The target is restriction endonuclease subunit R from Cyanophyceae.

Target sequence: MPLLNAKNLTLDEVHQRFRFQRGYCHSFEGLLPLEPLTERERQEVQQTSREFDHHLTSGDTSEGQVKLIAVSPLLRLAGFFRHPLRILVEEGNARIELLDDDAVITGRFDILAVHGTQLTEANTPFWVLVIESKGGAISPTVGLPQLLTYAYRSLEQQQSVWGLVTNGEFYRFVYVESGDLPRYQLLPSLNLTDANSSVQLLQVLKAIRQQSVFSSDSAVA

Starting minibinder sequence: SRELWQRVLAFLQDLVETGEGSYEDVADLIRIYIKRQEAAGDPELAQEARDVLEEARQRELERQQ

Computed backbone of the complex, before any changes:
């Protein structure tokens, strides 16, 4: 039984092995109601934008630097460190058995936001947002095969999950959902170093969090 | 620049002080920071981050009691 690592898969292999259907969603409003930022939130995300831009111009940016300088501050501003959400950083393993192919795919999550109190029928946390980050010199789409592999694992227990591929400068959201065949929709790319785009980036992250909270309230009822 | 990394440390310290995030989540970020400062040859910032990690650990132990 071949053991494969998700980081080595190509997008064609992910489409073939998991039978993903690719689509594009050309606006966020079709999937997420975006709310205006407060003035404080706007000032905070613009500060993160300027700090990252200054760092970016000074040279190469490693994957760890991207997580610390850009991704984690954005997640905090969007409320991902507050109840009911939990953030898992470089922990947890994905193991996917492809019985027809007699293969196992493994990998390690980069960042995973889960609902801290809502559980699936299998007593596992609901996944809210799967994040794959790359170093600043690398196209974020390089992370898409890994992202989709990890997201596919979650579809065994839930109908949909959000994904994000990033290199710190560019952010590409992905909405992944189950069905007769699994599918994903690529959303417009956002740039942290652009003033309007950085505002929208925080709005999208906040909307994803809010969506997870509303789903939790409905499940309890 | 080192000034940027001092702000990143302040961000991590503020997470610990406010209690945002679980110990495990924040500790993972601090460990990434420590590895980065060791690789960059900045033992002072690495040690300051170890102090922040110890503070986070102490707060977690107190919460469990």

Nothing here was measured in a lab: the structures are computed, and each effect is judged from the predicted interface.

Q: What does S22E do in the loop between the binder's first two helices?

A: It is predicted to improve binding greatly over the starting design. The binder's Ser22 only grazes the target's Arg86, whereas the longer glutamate rests against it. Elsewhere, binder Thr18 gains a hydrogen bond to target Arg76, and binder Leu29 loses contact with target Ser72. No salt bridge to Arg86 appears in this model, so fuller contact may matter more than charge. This variant becomes the reference, the design on which further changes are made and against which they are judged.

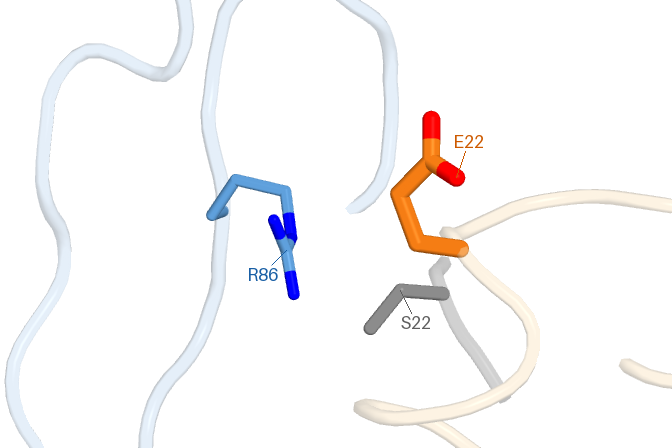
S22E is shown beside the target's Arg86, with the old side chain in gray, the new one in orange and the target in blue. Dashes in these pictures mark polar contacts in a single prediction; the description keeps to bonds found in a majority of the models.

Q: How does W5I, near the start of the binder's first helix, compare?

A: This variant is a far poorer predicted binder. In the reference, Trp5 lies against the target's Gln65 and Leu68, but with isoleucine the binder cannot be placed reliably. A small branched side chain probably cannot cover the stretch of target helix that the broad indole ring does.

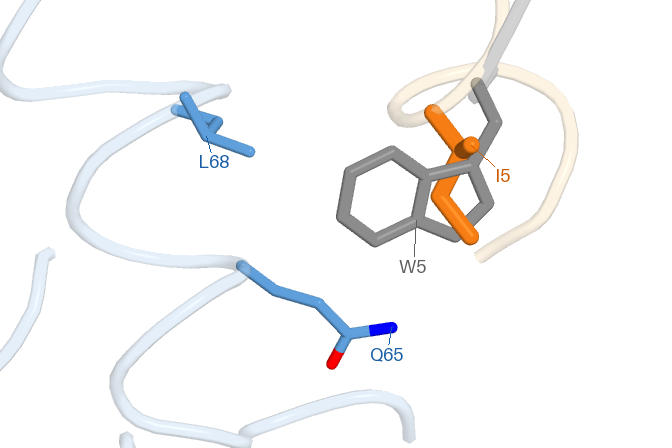
W5I is overlaid on the reference pose, near the target's Gln65 and Leu68.

Q: What happens with R36I in the binder's second helix?

A: Binding is predicted to improve. Arg36 hardly reaches the target's Gln65, while isoleucine settles against both Gly64 and Gln65. Binder Leu29 also picks up target Val89 and binder Ile32 picks up Gly64, although the hydrogen bond from binder Thr18 is lost. Glycine leaves its backbone exposed, and a compact nonpolar group may fit that surface better than a flexible, charged one. R36I joins the reference.

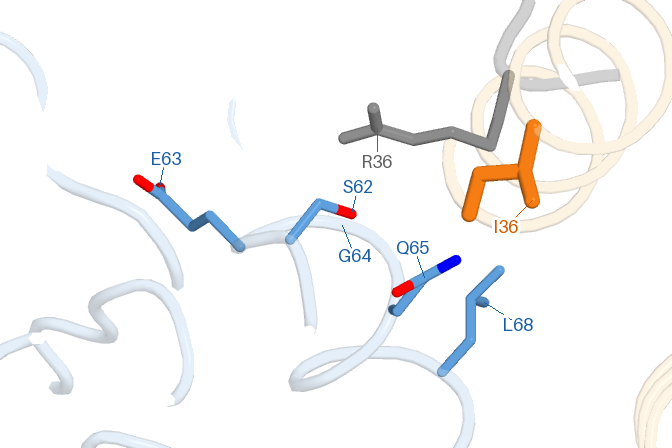
R36I is shown with the target's Ser62, Glu63, Gly64, Gln65 and Leu68.

Q: What about E20W, which puts a large aromatic ring in the binder's loop?

A: The change is predicted to impair binding severely. Glu20 forms a salt bridge with the target's Arg76 and leans on its Arg82, and the tryptophan variant has no dependable bound arrangement. Losing a negative charge beside these arginines is a plausible cause, and the added bulk may contribute.

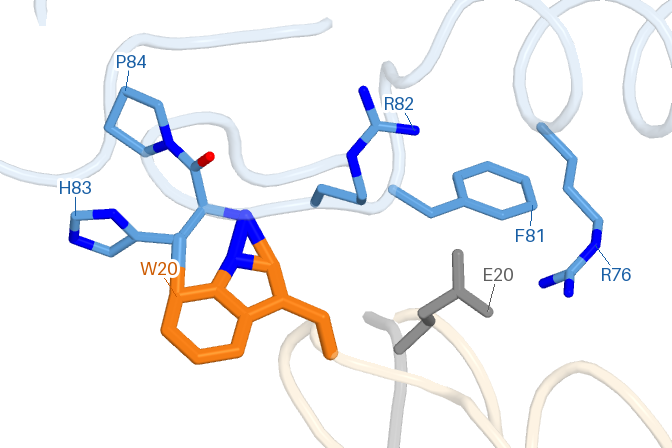
E20W appears alongside the target's Arg76 and its loop from Phe81 to Pro84.

Q: How does the binder fare with R7Y in its first helix?

A: It becomes a much poorer predicted binder. Arg7 pairs with the target's Glu51 in a salt bridge, and with tyrosine the modelled complex is uncertain. Tyrosine can donate a hydrogen bond but has no positive charge, which suggests that the charge pairing matters here.

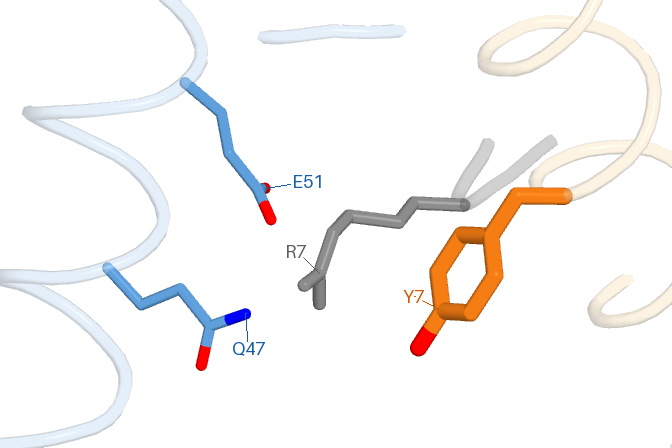
R7Y is shown near the target's Gln47 and Glu51.

Q: What follows from D25Q, early in the binder's second helix?

A: The result is a better predicted binder. Asp25 makes a salt bridge with the target's Arg86 and touches its Ile87. Glutamine gives up the bridge but reaches both Ile87 and Val89 on that strand. Meanwhile, binder Glu22 takes over the pairing with Arg86, binder Leu12 meets target Leu68, and binder Leu29 lets go of Val89. The longer, neutral side chain may suit the nonpolar strand residues while a neighbor attends to the arginine. D25Q is carried forward.

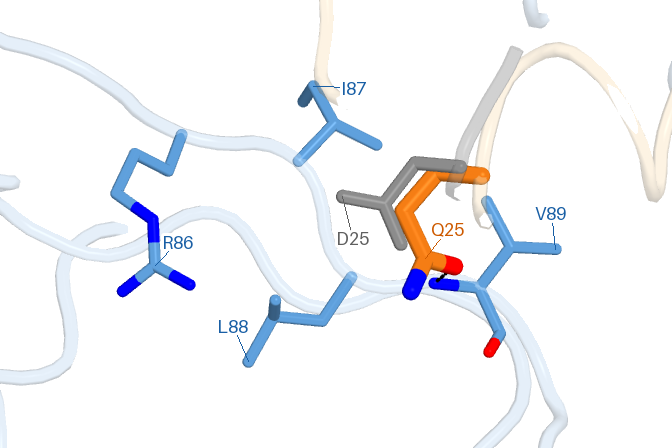
D25Q is shown against the target strand from Arg86 to Val89.

Q: What is the effect of L15H, late in the binder's first helix?

A: It is predicted to impair binding sharply. Leu15 sits against the target's Arg76 and Phe81, and histidine leaves the binder without a trustworthy position. The polar imidazole is probably a poor match for a surface formed by a phenyl ring and the hydrocarbon stem of an arginine.

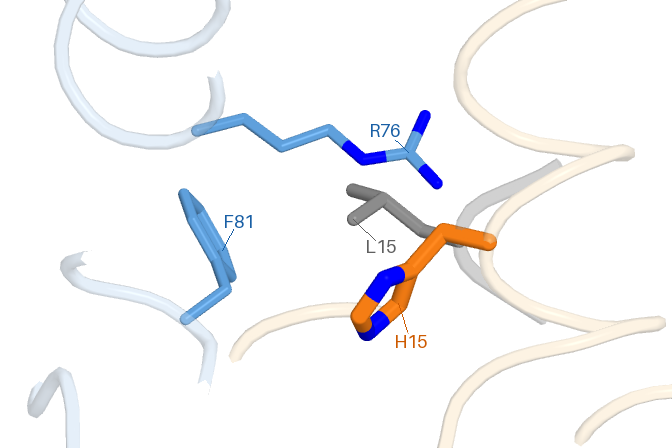
L15H is superimposed on the reference pose, with the target's Arg76 and Phe81.

Q: Back in the binder's loop, how does E20I do?

A: This is a far poorer predicted binder than the reference. There, Glu20 bridges to the target's Arg76 and contacts Phe81 and Arg82, whereas isoleucine yields no convincing complex. Since isoleucine is much smaller than tryptophan, the loss of a charged, polar group explains both results better than bulk alone.

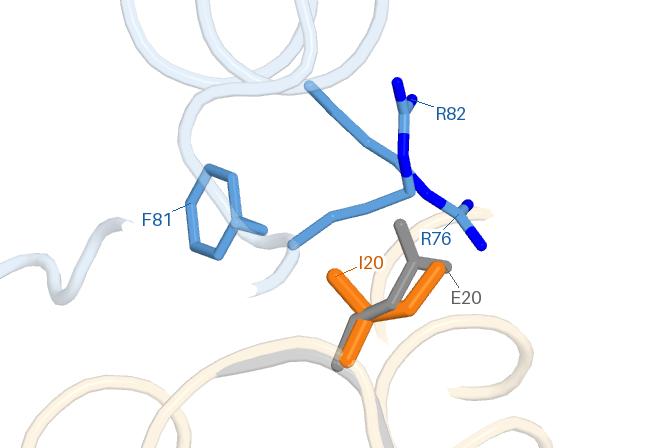
E20I is laid over the reference pose, beside the target's Arg76, Phe81 and Arg82.

Q: What if the binder's first helix takes W5R?

A: Arginine here is predicted to impair binding heavily. Trp5 spans the target's Gln65, Leu68 and Ile69 in the current reference, and the variant cannot be positioned with confidence. Arginine has length and isoleucine has nonpolar character, yet neither substitutes, so this patch seems to favor a broad, flat ring.

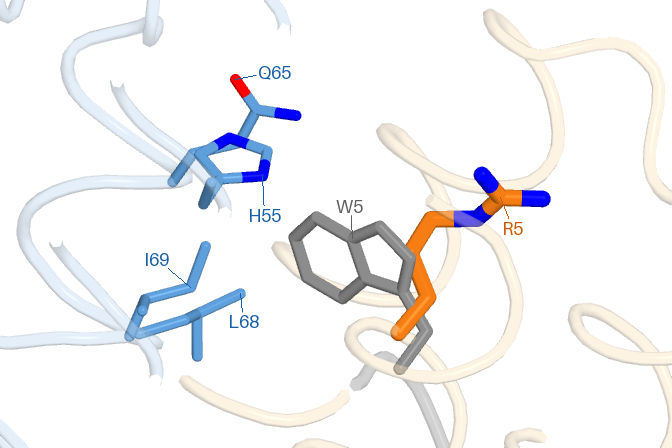
W5R is shown among the target's His55, Gln65, Leu68 and Ile69.

Q: How does E20Q, an acid-to-amide swap in the binder's loop, turn out?

A: It gives a poorer predicted binder, though the drop is smaller than with tryptophan or isoleucine. Gln20 still touches the target's Phe81 and Arg82 and lies against Arg76, but a hydrogen bond replaces the salt bridge. Binder Asp14 also loses its packing against Arg76. Glutamate's shape and polarity apparently do part of the job and its charge does the rest, so Glu20 stays.

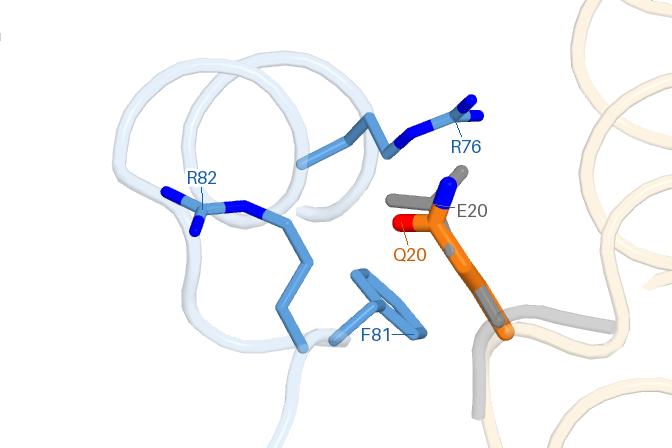
E20Q is drawn with the target's Arg76, Phe81 and Arg82.

Q: What does L29V do in the middle of the binder's second helix?

A: The variant is a much poorer predicted binder. Leu29 reaches the target's Leu68 and Phe81, and with valine no reliable placement emerges. Being a carbon shorter, valine may fail to span these hydrophobic residues, and it is also less at home in a helix.

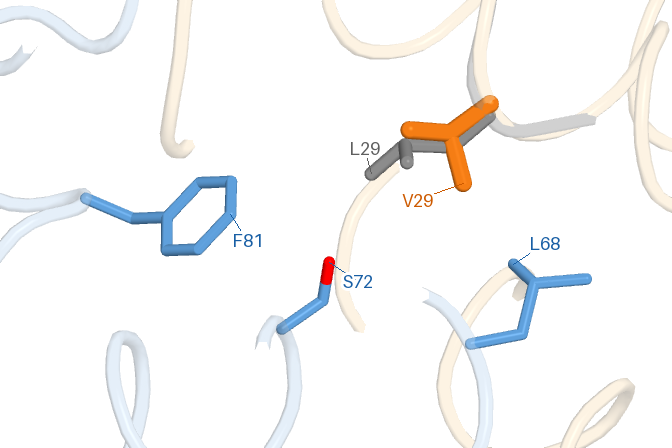
L29V is overlaid on the reference pose, facing the target's Leu68, Ser72 and Phe81.

Q: And L4T, near the binder's amino terminus?

A: This change is predicted to impair binding. Leu4 contacts the target's Glu51, His55 and Ile69, of which threonine keeps only Ile69. The shorter, more polar side chain likely leaves this part of the target less well covered.

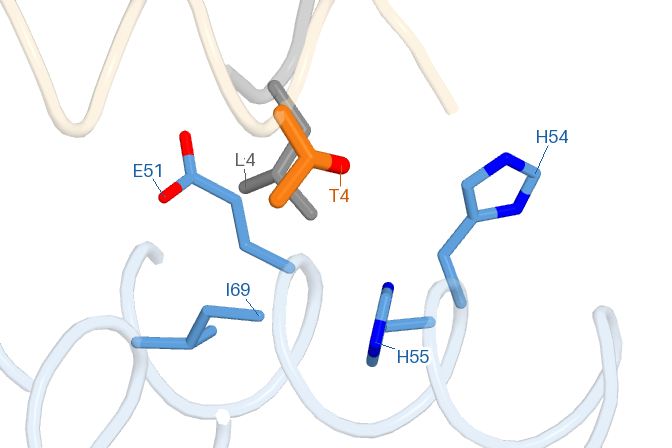
L4T is shown with the target's Glu51, His54, His55 and Ile69.

Q: What comes of L15I, which moves a side-chain branch in the binder's first helix?

A: Isoleucine is predicted to improve binding. It touches the same target residues as leucine, Arg76 and Phe81. Nearby, binder Thr18 regains its hydrogen bond to Arg76, while binder Asp14 stops packing against that residue. Given the histidine result, the position appears to want a nonpolar side chain, though its own contacts do not explain why this isomer is preferred. L15I enters the reference.

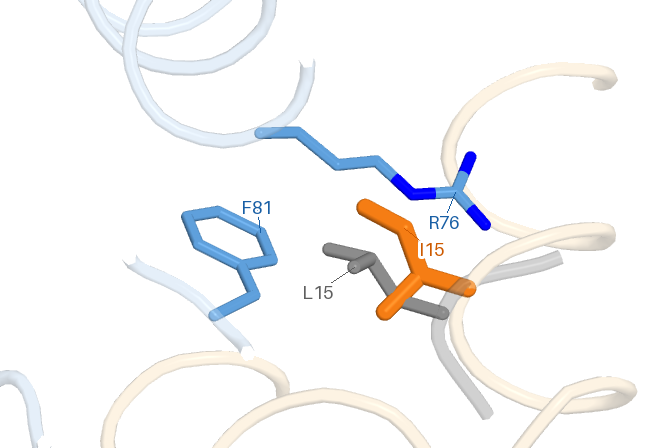
L15I is shown next to the target's Arg76 and Phe81.

Q: How does the binder's loop respond to E22T?

A: Predicted binding is essentially unchanged. Threonine rests against the target's Arg86, just as glutamate does in the current reference. This supports the idea that the advantage over serine comes from contact and does not require a negative charge. The reference keeps Glu22.

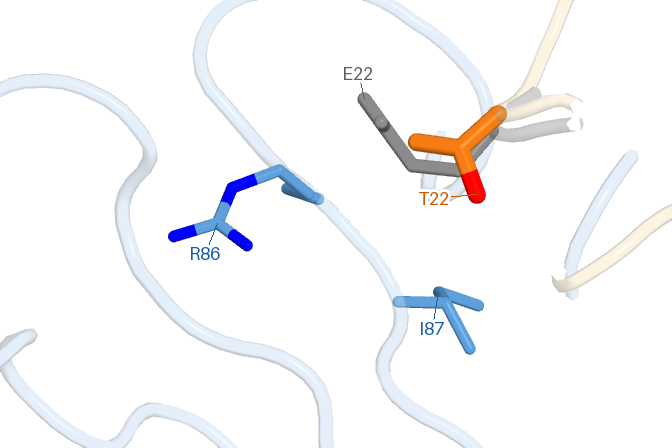
E22T appears beside the target's Arg86 and Ile87.

Q: What happens with F11V, midway along the binder's first helix?

A: It is predicted to impair binding greatly. Phe11 lies across the target's Ser72, Pro73 and Arg76, and the valine variant has no well-defined bound position. Valine is presumably too small to fill the space that the ring occupies against this helix.

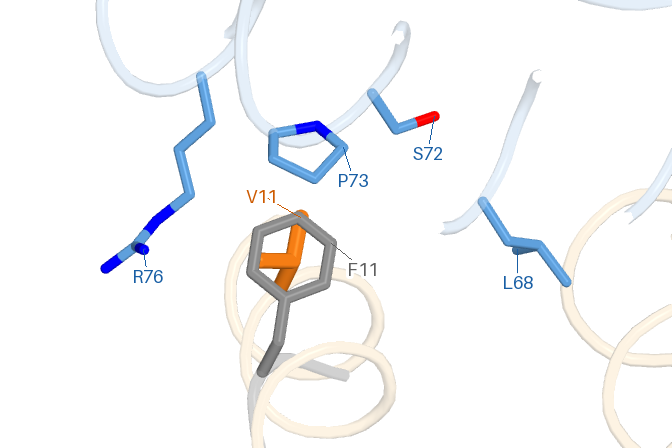
F11V is superimposed on the reference pose, with the target's Leu68, Ser72, Pro73 and Arg76.

Q: How does I36V in the binder's second helix compare?

A: Valine makes for a far poorer predicted binder. It still contacts the target's Gln65, as isoleucine does, but binder Val8 loses target Leu68 and binder Thr18 loses its hydrogen bond to target Arg76. Trimming one carbon may shift how the whole binder sits, although the local contacts do not account for so large an effect. Ile36 stays.

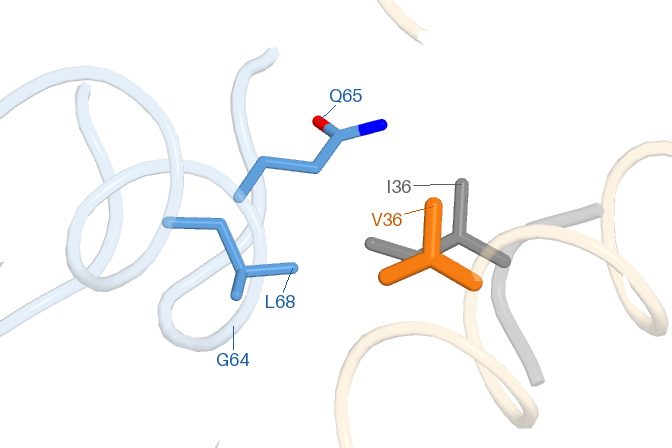
I36V is shown with the target's Gly64, Gln65 and Leu68.

The best design of the series combines S22E, R36I, D25Q and L15I. It is a far better predicted binder than the start, and its interface is modelled with confidence.

Final sequence: SRELWQRVLAFLQDIVETGEGEYEQVADLIRIYIKIQEAAGDPELAQEARDVLEEARQRELERQQ

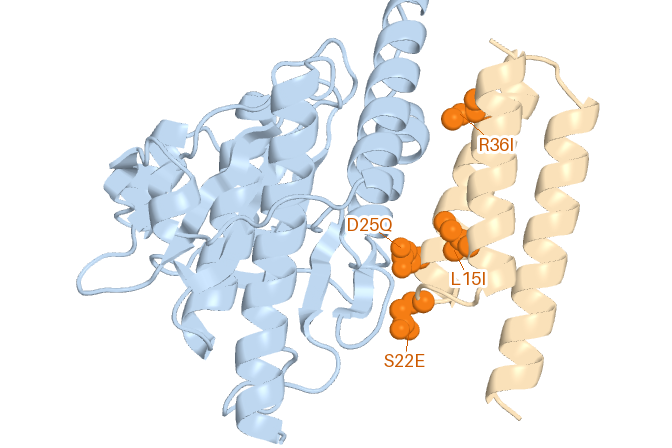
The final complex is shown with the target in pale blue, the binder in pale orange and the side chains that differ from the start as orange spheres.

Against this target, the predictions favor a binder whose first helix presents large rings: Trp5 over the target's Gln65 and Ile69, and Phe11 over its Ser72, Pro73 and Arg76. Around these, they favor nonpolar binder side chains with enough reach. Leu4 covers target His55 and Ile69, Ile15 meets target Arg76 and Phe81, Leu29 reaches target Leu68, and Ile36 rests on target Gln65.

Charge is favored at particular places, with binder Arg7 opposite target Glu51 and binder Glu20 opposite target Arg76, which the binder's Asp14 and Thr18 also engage. Along the target strand from Arg86 to Val89, contact seems to count for more: glutamate or threonine serves at binder position 22, and glutamine is preferred to aspartate at 25. The changes to avoid in the binder, as modelled, are replacing the rings at 5 and 11 with nonaromatic side chains, shortening the side chains at 4, 29 and 36, putting a polar ring at 15, and removing the charges at 7 and 20.